Target, a gammaproteobacterial ribonuclease P protein component: MNYRFTRAQRLLTPADYSRTFDHPFRSSDRYFTVLAKAQAEKGQGRLGLAIAKKQLKKAHDRNLVKRIVRESFRLQQEKLTGFDIVVLVKGNVSLDNRQLLHQSLKQHWERIEKL

Starting binder, a 94-residue minibinder: QRRTLREAIEALGRAAAEFRRFVKRRAPSELIDKFDEKFLAFIKAMSAFLDAIDREGPRSIDPRRFEREWERLIDLFLDAFLATEEARERLERQ

A model of the two together, with the target as the first chain:
């Protein structure tokens, strides 16, 4: 099994983004808001990321959070088949305790799997 | 391809209009002002992007031709969405 996050797993097209924001399943906590939309033609799950620059002003911190989210998505990709997913990173994110971020993301993924 | 991109941009515009209706009805004035700043930036960028698409003619749009404009538009849309979420969270704490 290939565990790396590939370009095919990225939510890239404008149509896919706009569909994802059209009445999606929404799961939210203090760190993330996660939106999920069933794909019209079911395939590998895809991920789009959004980070408010005002909340994480350092580029290093934004890149680190992106890596954390992408790794969590990659490790759970079998559960996320057939979905386009957008993760919105909130300003309450703390890089001092990355385990809490991983636990938060895992719970969001589990909620999507139960759909 | 040009219809698909225009339709996606217009769908984001409709979503942002729903954010605006929610914020204007419910949020305190300081959050309305914050949202309006983000909303106006998004609307301005959306209008300019649609104008640019219209100037390119009817044939085809190379996705790489507009990649930077699309990424910028998405950033501005998400800023408006996050301002809406801030307003929603404030109301839930009341």
């Amino acid at each position: 099994m290939n565990y790396r996050f590939t370009r095919a797993q990225r939510l890239l097209t404008p149509a896919d983004y706009s569909r994802t924001f059209d009445h999606p399943f929404r799961s939210s906590d203090r760190y993330f808001t996660v939106l999920a939309k069933a794909q019209a033609e079911k395939g590998q799950g895809r991920l789009g990321l959004a980070i408010a620059k005002k909340q994480l002003k350092k580029a290093h911190d934004r890149n680190l959070v992106k890596r954390i989210v992408r790794e969590s998505f990659r490790l759970q990709q079998e559960k996320l088949t057939g979905f386009d997913i957008v993760v919105l990173v909130k300003g309450n994110v703390s890089l001092d305790n990355r385990q809490l971020l991983h636990q938060s993301l895992k719970q969001h993924w589990e909620r999507i799997e139960k759909l | 391809q040009r219809r698909t991109l225009r339709e996606a941009i217009e769908a984001l515009g409709r979503a942002a209009a729903e954010f605006r209706r929610f914020v204007k009805r419910r949020a305190p004035s300081e959050l309305i002002d914050k949202f309006d700043e983000k909303f106006l930036a998004f609307i301005k960028a959306m209008s300019a992007f649609l104008d640019a698409i219209d100037r390119e003619g009817p044939r085809s749009i190379d996705p790489r031709r507009f990649e930077r404009e699309w990424e910028r538009l998405i950033d501005l849309f998400l800023d408006a969405f996050l301002a809406t979420e801030e307003a929603r969270e404030r109301l839930e704490r009341q």

The target site combines a helical stretch (P14, Y17, S18, F21), strand residues (R26, T33, A50, L88) and nearby residues including D22, K53, K54 and K90. The binder meets it mainly with helices 1 and 3. All structures here are computer models, and every binding outcome is a prediction drawn from them rather than a measurement. Each trial is compared with the reference, the best design so far.

## Trial 1: position 15

Does A15I cost us anything in binding to the target?

No, it is predicted to gain binding. The alanine, in binder helix 1, makes no lasting contact, whereas isoleucine rests against target F21 and D22. The larger hydrophobic side chain probably fills space that a methyl group leaves open. A15I enters the reference.

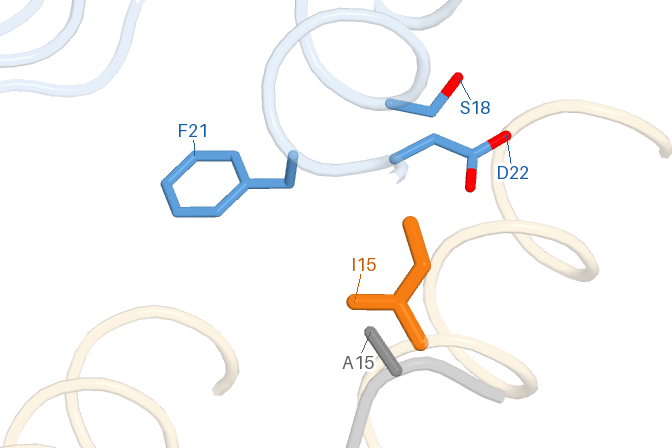
A15I beside target S18, F21 and D22, with the old side chain gray, the new one orange and target residues blue. Each close-up shows one of several predicted models, with close polar atoms joined by dashes; the text goes by what most predictions agree on, which may be fewer bonds.

## Trial 2: positions 3 and 34

Is the effect of R3N+K34R on interface affinity enhancing, neutral or detrimental?

Enhancing, by prediction. In helix 1, binder R3 gives up a hydrogen bond to target S18. In helix 2, K34 sits near the similarly positive target K54, while R34 stays clear. Neither new residue keeps a target contact. Less repulsion could help, but the mutations' separate effects are unknown. Both are kept.

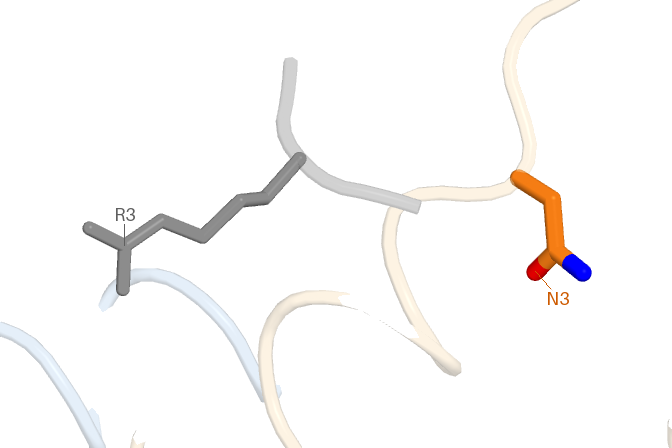
R3N, with the old binder laid onto the new pose and no target residue near enough to draw.

## Trial 3: position 18

Does E18Y make this a better binder?

No, the model predicts a worse one. Binder E18, in helix 1, lies near target D22, another negative charge. Tyrosine removes that pairing but finds no stable partner, while binder A8 gains contact with target A15. These contacts do not explain the decline. E18 stays.

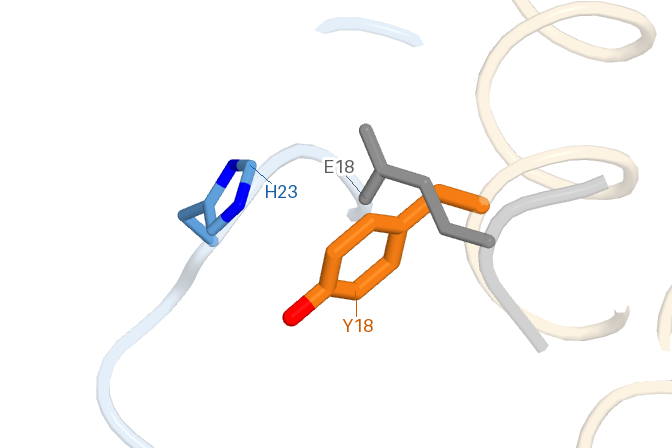
E18Y near target H23.

## Trial 4: positions 5 and 85

Does L5N+E85R send binding up, down or leave it flat?

Far down, in the prediction. Binder L5, in helix 1, lies against target P14, and E85, in helix 3, forms a salt bridge with target R26. The variant adopts a different pose, with N5 grazing target G91 and R85 pairing with target D22. Losing a hydrophobic contact and reversing the charge opposite R26 could each dislodge the binder. Neither mutation is kept.

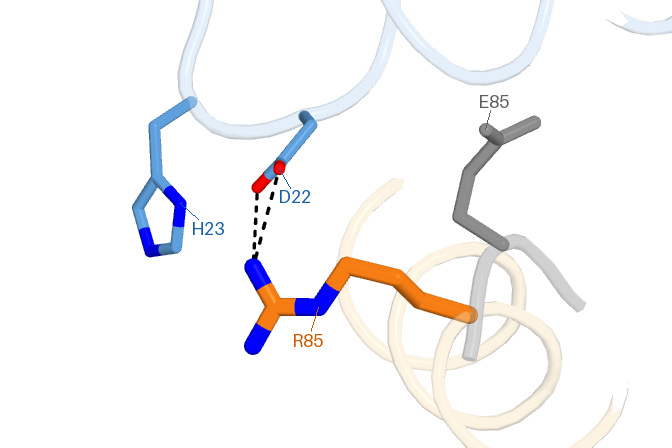
E85R near target D22 and H23, with the old binder laid onto the new pose.

## Trial 5: position 75

Could you let me know whether D75L is likely to hurt the interaction?

No, predicted binding stays about the same. Binder D75, in helix 3, has no persistent target contact at this stage. Leucine only brushes target A50, and binder L78 loses its own contact there, so the added hydrophobic surface seems to bury little. The reference keeps D75.

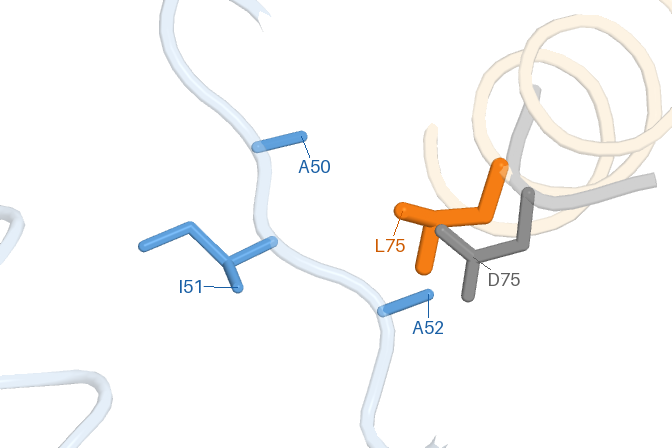
D75L beside target A50, I51 and A52.

## Trial 6: position 15

Compared with the reference, does I15V improve binding?

No, predicted binding declines. Valine still meets target F21 but no longer reaches D22. With alanine also behind isoleucine, the likely lesson is that this position needs enough length to span both target residues. I15 stays.

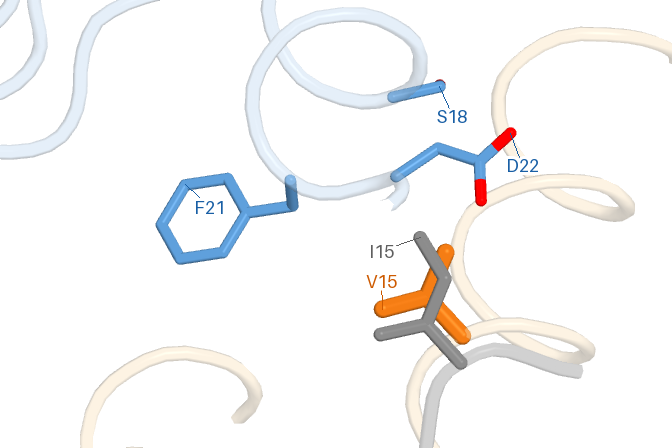
I15V beside target S18, F21 and D22.

## Trial 7: position 78

Does L78M cost us any binding?

Yes, the predicted loss is large. Binder L78, in helix 3, nestles against target F21, A50 and L88. Methionine keeps these partners and adds Y17, so the contacts alone do not account for the result. Leucine's branched shape may suit this hydrophobic patch better than a longer, more flexible chain. L78 remains.

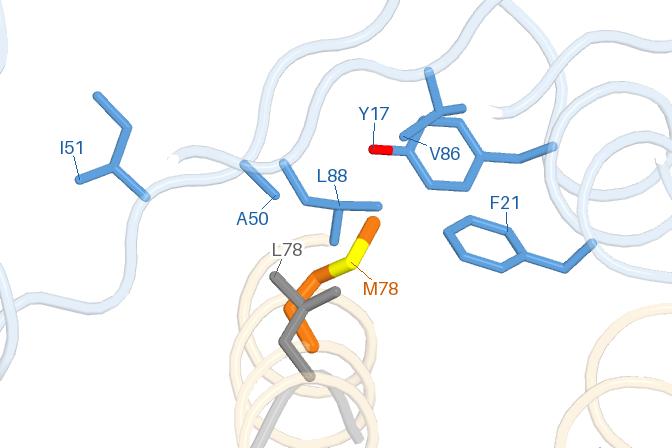
L78M among target Y17, F21, A50, I51, V86 and L88.

## Trial 8: positions 8 and 75

Would you class A8K+D75P as enhancing, neutral or detrimental for affinity?

Detrimental, according to the model. In helix 1, K8 keeps alanine's contact with target P14 and adds target A15. Position 75 stays out of contact. Elsewhere, binder I9 reaches target P14, binder L12 reaches target Y17, and binder W70 hydrogen-bonds to the backbone of target L12. Proline may disturb helix 3 enough to outweigh these additions, though its effect is not isolated. Both mutations are dropped.

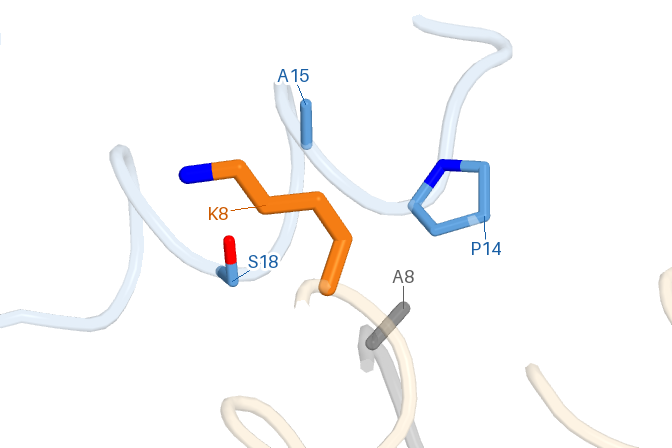
A8K beside target P14, A15 and S18.

## Trial 9: position 89

Does E89D give us a better binder?

Yes, it is predicted to. Near the end of helix 3, the shorter aspartate preserves glutamate's salt bridge with target K90, and binder E85 gains a hydrogen bond to target T33. The same charge on a shorter arm may let this end of the helix settle more closely. E89D joins the reference.

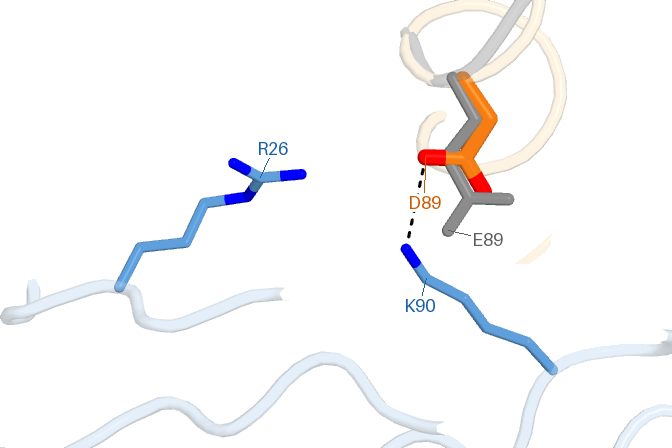
E89D near target R26 and K90, with the old binder laid onto the new pose.

## Trial 10: positions 77 and 82

Is binding up, down or flat with F77S+L82K?

Predicted binding is sharply down. In the reference, binder F77 leans on target F21, and binder L82 on target A52 and L88. The variant yields no reliable bound arrangement, so its contacts cannot be read. Making both of these helix 3 residues polar plausibly undermines the hydrophobic center of the interface, though their shares are unknown. The reference is unchanged.

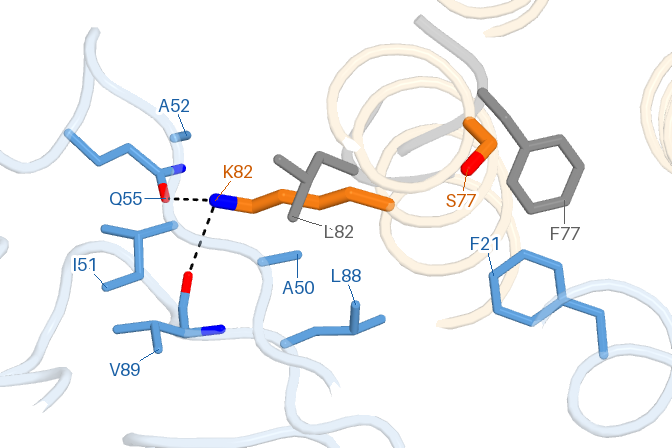
F77S+L82K with target F21, A50, I51, A52, Q55, L88 and V89.

## Trial 11: positions 70 and 88

Is W70I+R88D likely to hurt the interaction?

Yes, the model suggests it does. In helix 3, binder W70 covers target P14 and Y17, but isoleucine reaches only P14. D88 removes the positive charge facing target R26 without forming a salt bridge. The pose shifts: binder L5 and A8 leave P14, and binder L12 moves from target S18 to P14. Losing the broad tryptophan ring may unseat helix 1, but R88D could contribute. Neither is adopted.

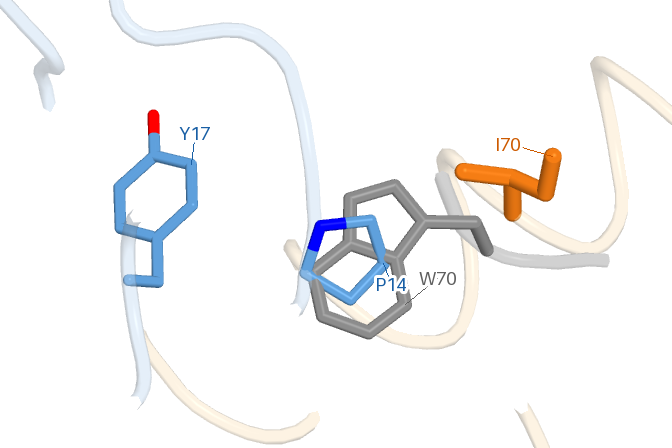
W70I beside target P14 and Y17.

## Trial 12: positions 78 and 85

Against the reference, does L78V+E85S improve binding?

No, computed binding declines. Binder V78 touches target L88 instead of F21 and A50. S85 hydrogen-bonds to target R26 but gives up glutamate's salt bridge and its contacts with target T33 and L88. Binder I74, F81 and L82 also lose hydrophobic contacts. Both shorter side chains probably fit less well, with neither clearly responsible. L78 and E85 stay.

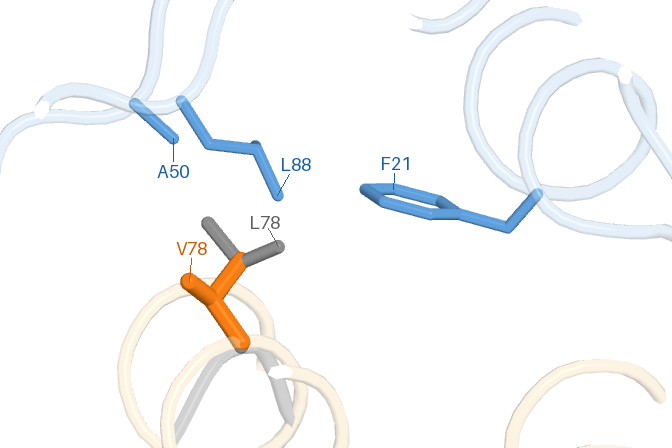
L78V near target F21, A50 and L88, with the old binder laid onto the new pose.

## Trial 13: position 74

Does I74F cost anything in binding?

No, a gain is predicted. In helix 3, isoleucine touches only target Y17, while phenylalanine spans Y17, F21 and A50, likely fitting well between the target's aromatic rings. Binder A8 hydrogen-bonds through its backbone to target S18, and binder D75 to the backbone of target K53. Binder L78 trades target F21 for A52, while binder W70 and L82 lose target Y17 and L88, respectively. I74F is carried forward.

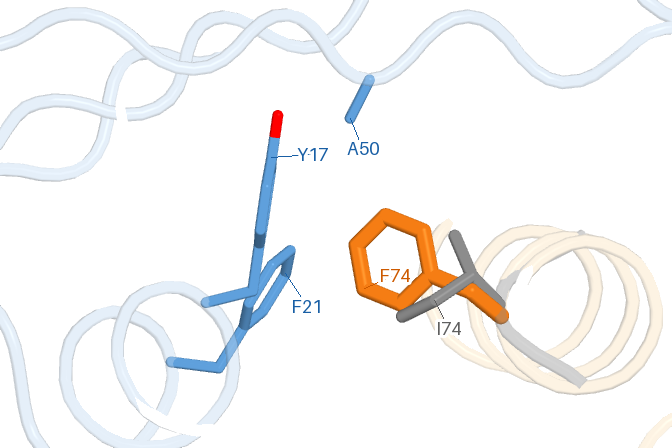
I74F beside target Y17, F21 and A50, with the old binder laid onto the new pose.

## Trial 14: position 48

Is A48H enhancing, neutral or detrimental for affinity?

About neutral, the model predicts. Neither residue at this helix 2 position engages the target, which probably explains the tolerance. The backbone hydrogen bond from binder A8 to target S18 disappears with little apparent consequence. The reference keeps A48.

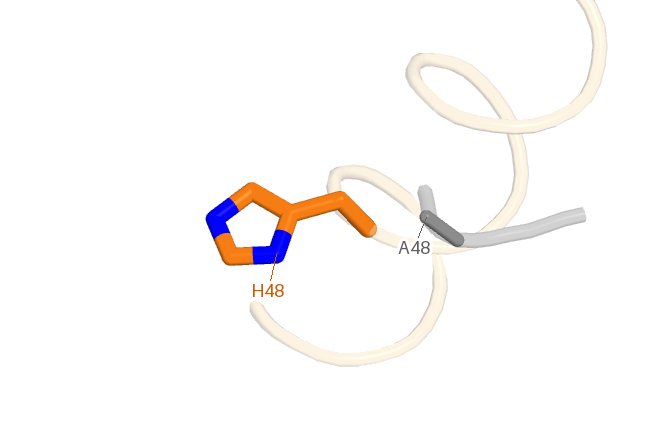
A48H, with no target residue close enough to be shown.

## Trial 15: position 38

Does K38Y make for a better binder?

No, a much worse one in the prediction. In helix 2, tyrosine replaces a like-charge pairing with a hydrogen bond to target K54, which looks attractive locally. However, the pose shifts. Binder D75 loses its hydrogen bond to the target K53 backbone, and binder E18 loses one to target H23 as it moves away from D22. Accommodating the ring may spoil the wider fit. K38 stays.

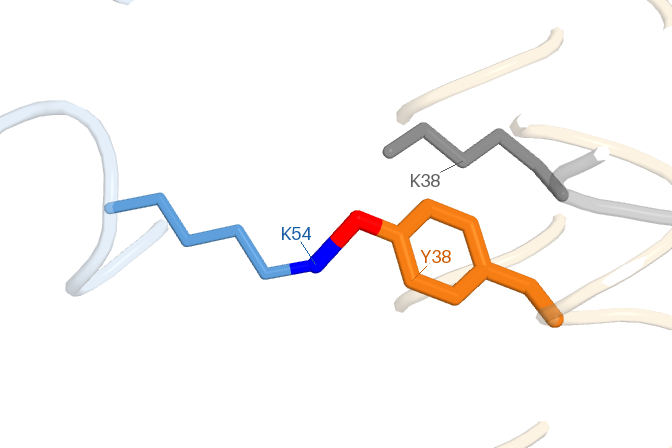
K38Y beside target K54.

## Trial 16: positions 11 and 81

Does A11H+F81A move binding up, down or leave it flat?

Up, as modeled. In helix 1, binder A11 only skims target S18, whereas histidine lies against S18 and D22 and hydrogen-bonds to both. In helix 3, F81 covers target F21, T33, L35 and L88, while alanine just grazes F21 and L88. Binder A8, I15 and D75 gain packing against target A15, S18 and K53, respectively, though the A8 and E18 hydrogen bonds are lost. Histidine may outweigh the missing ring, or the smaller residue may allow closer seating; the trial cannot separate these. Both are kept.

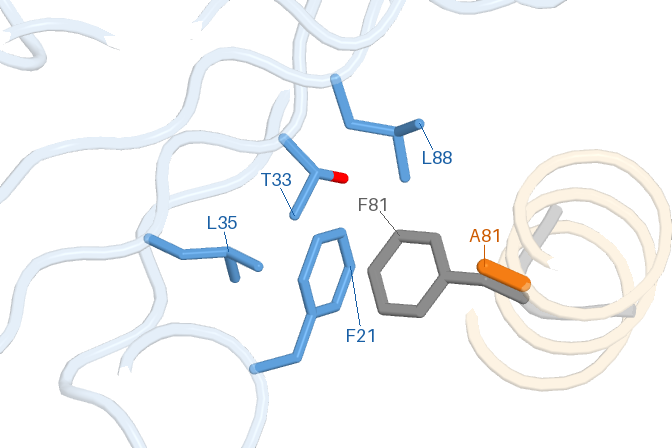
F81A beside target F21, T33, L35 and L88.

## The resulting design

The best design carries R3N+A11H+A15I+K34R+I74F+F81A+E89D. It is predicted to bind far better than the starting binder, with a confidently modeled interface.

Its sequence: QRNTLREAIEHLGRIAAEFRRFVKRRAPSELIDRFDEKFLAFIKAMSAFLDAIDREGPRSIDPRRFEREWERLFDLFLDAALATEEARDRLERQ

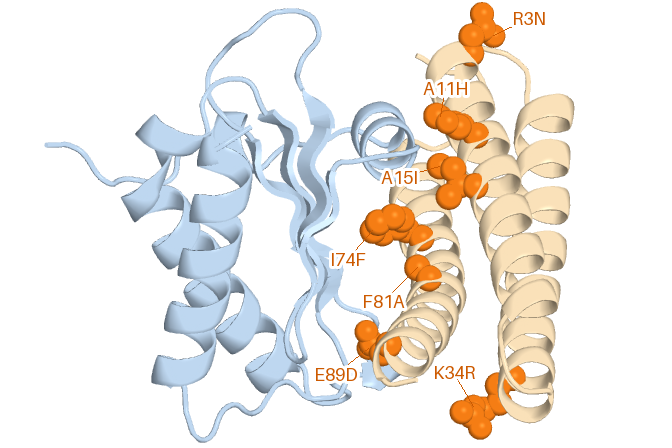
The final complex, with the target pale blue, the binder pale orange and side chains that differ from the start as orange spheres.

## What does this target want from a binder?

The predictions favor a well-fitted hydrophobic center: phenylalanine at binder position 74 across target Y17, F21 and A50, leucine at 78 along target A50 to A52, and isoleucine at 15 reaching target F21 and D22. Binder L5 and W70 cover target P14, F77 meets target F21, and L82 meets target L88, although these were only tested in paired mutations.

Around that center, the models favor complementary polar groups: binder E85 for target R26 and T33, and D89 for target K90. In the final model, binder D75 and D79 also engage target K53 and K54. Histidine at binder 11 suits target S18 and D22, with its benefit seen only alongside alanine at 81.

The predictions argue against shortening binder I15, replacing L78 with methionine, or using tyrosine at 18 or 38 to relieve like charges. Paired trials also caution against polar residues at 77 and 82, removing the acid at 85, and proline within helix 3. Extra contacts alone do not ensure better predicted binding, so each mutation is best judged by how the whole interface settles around it.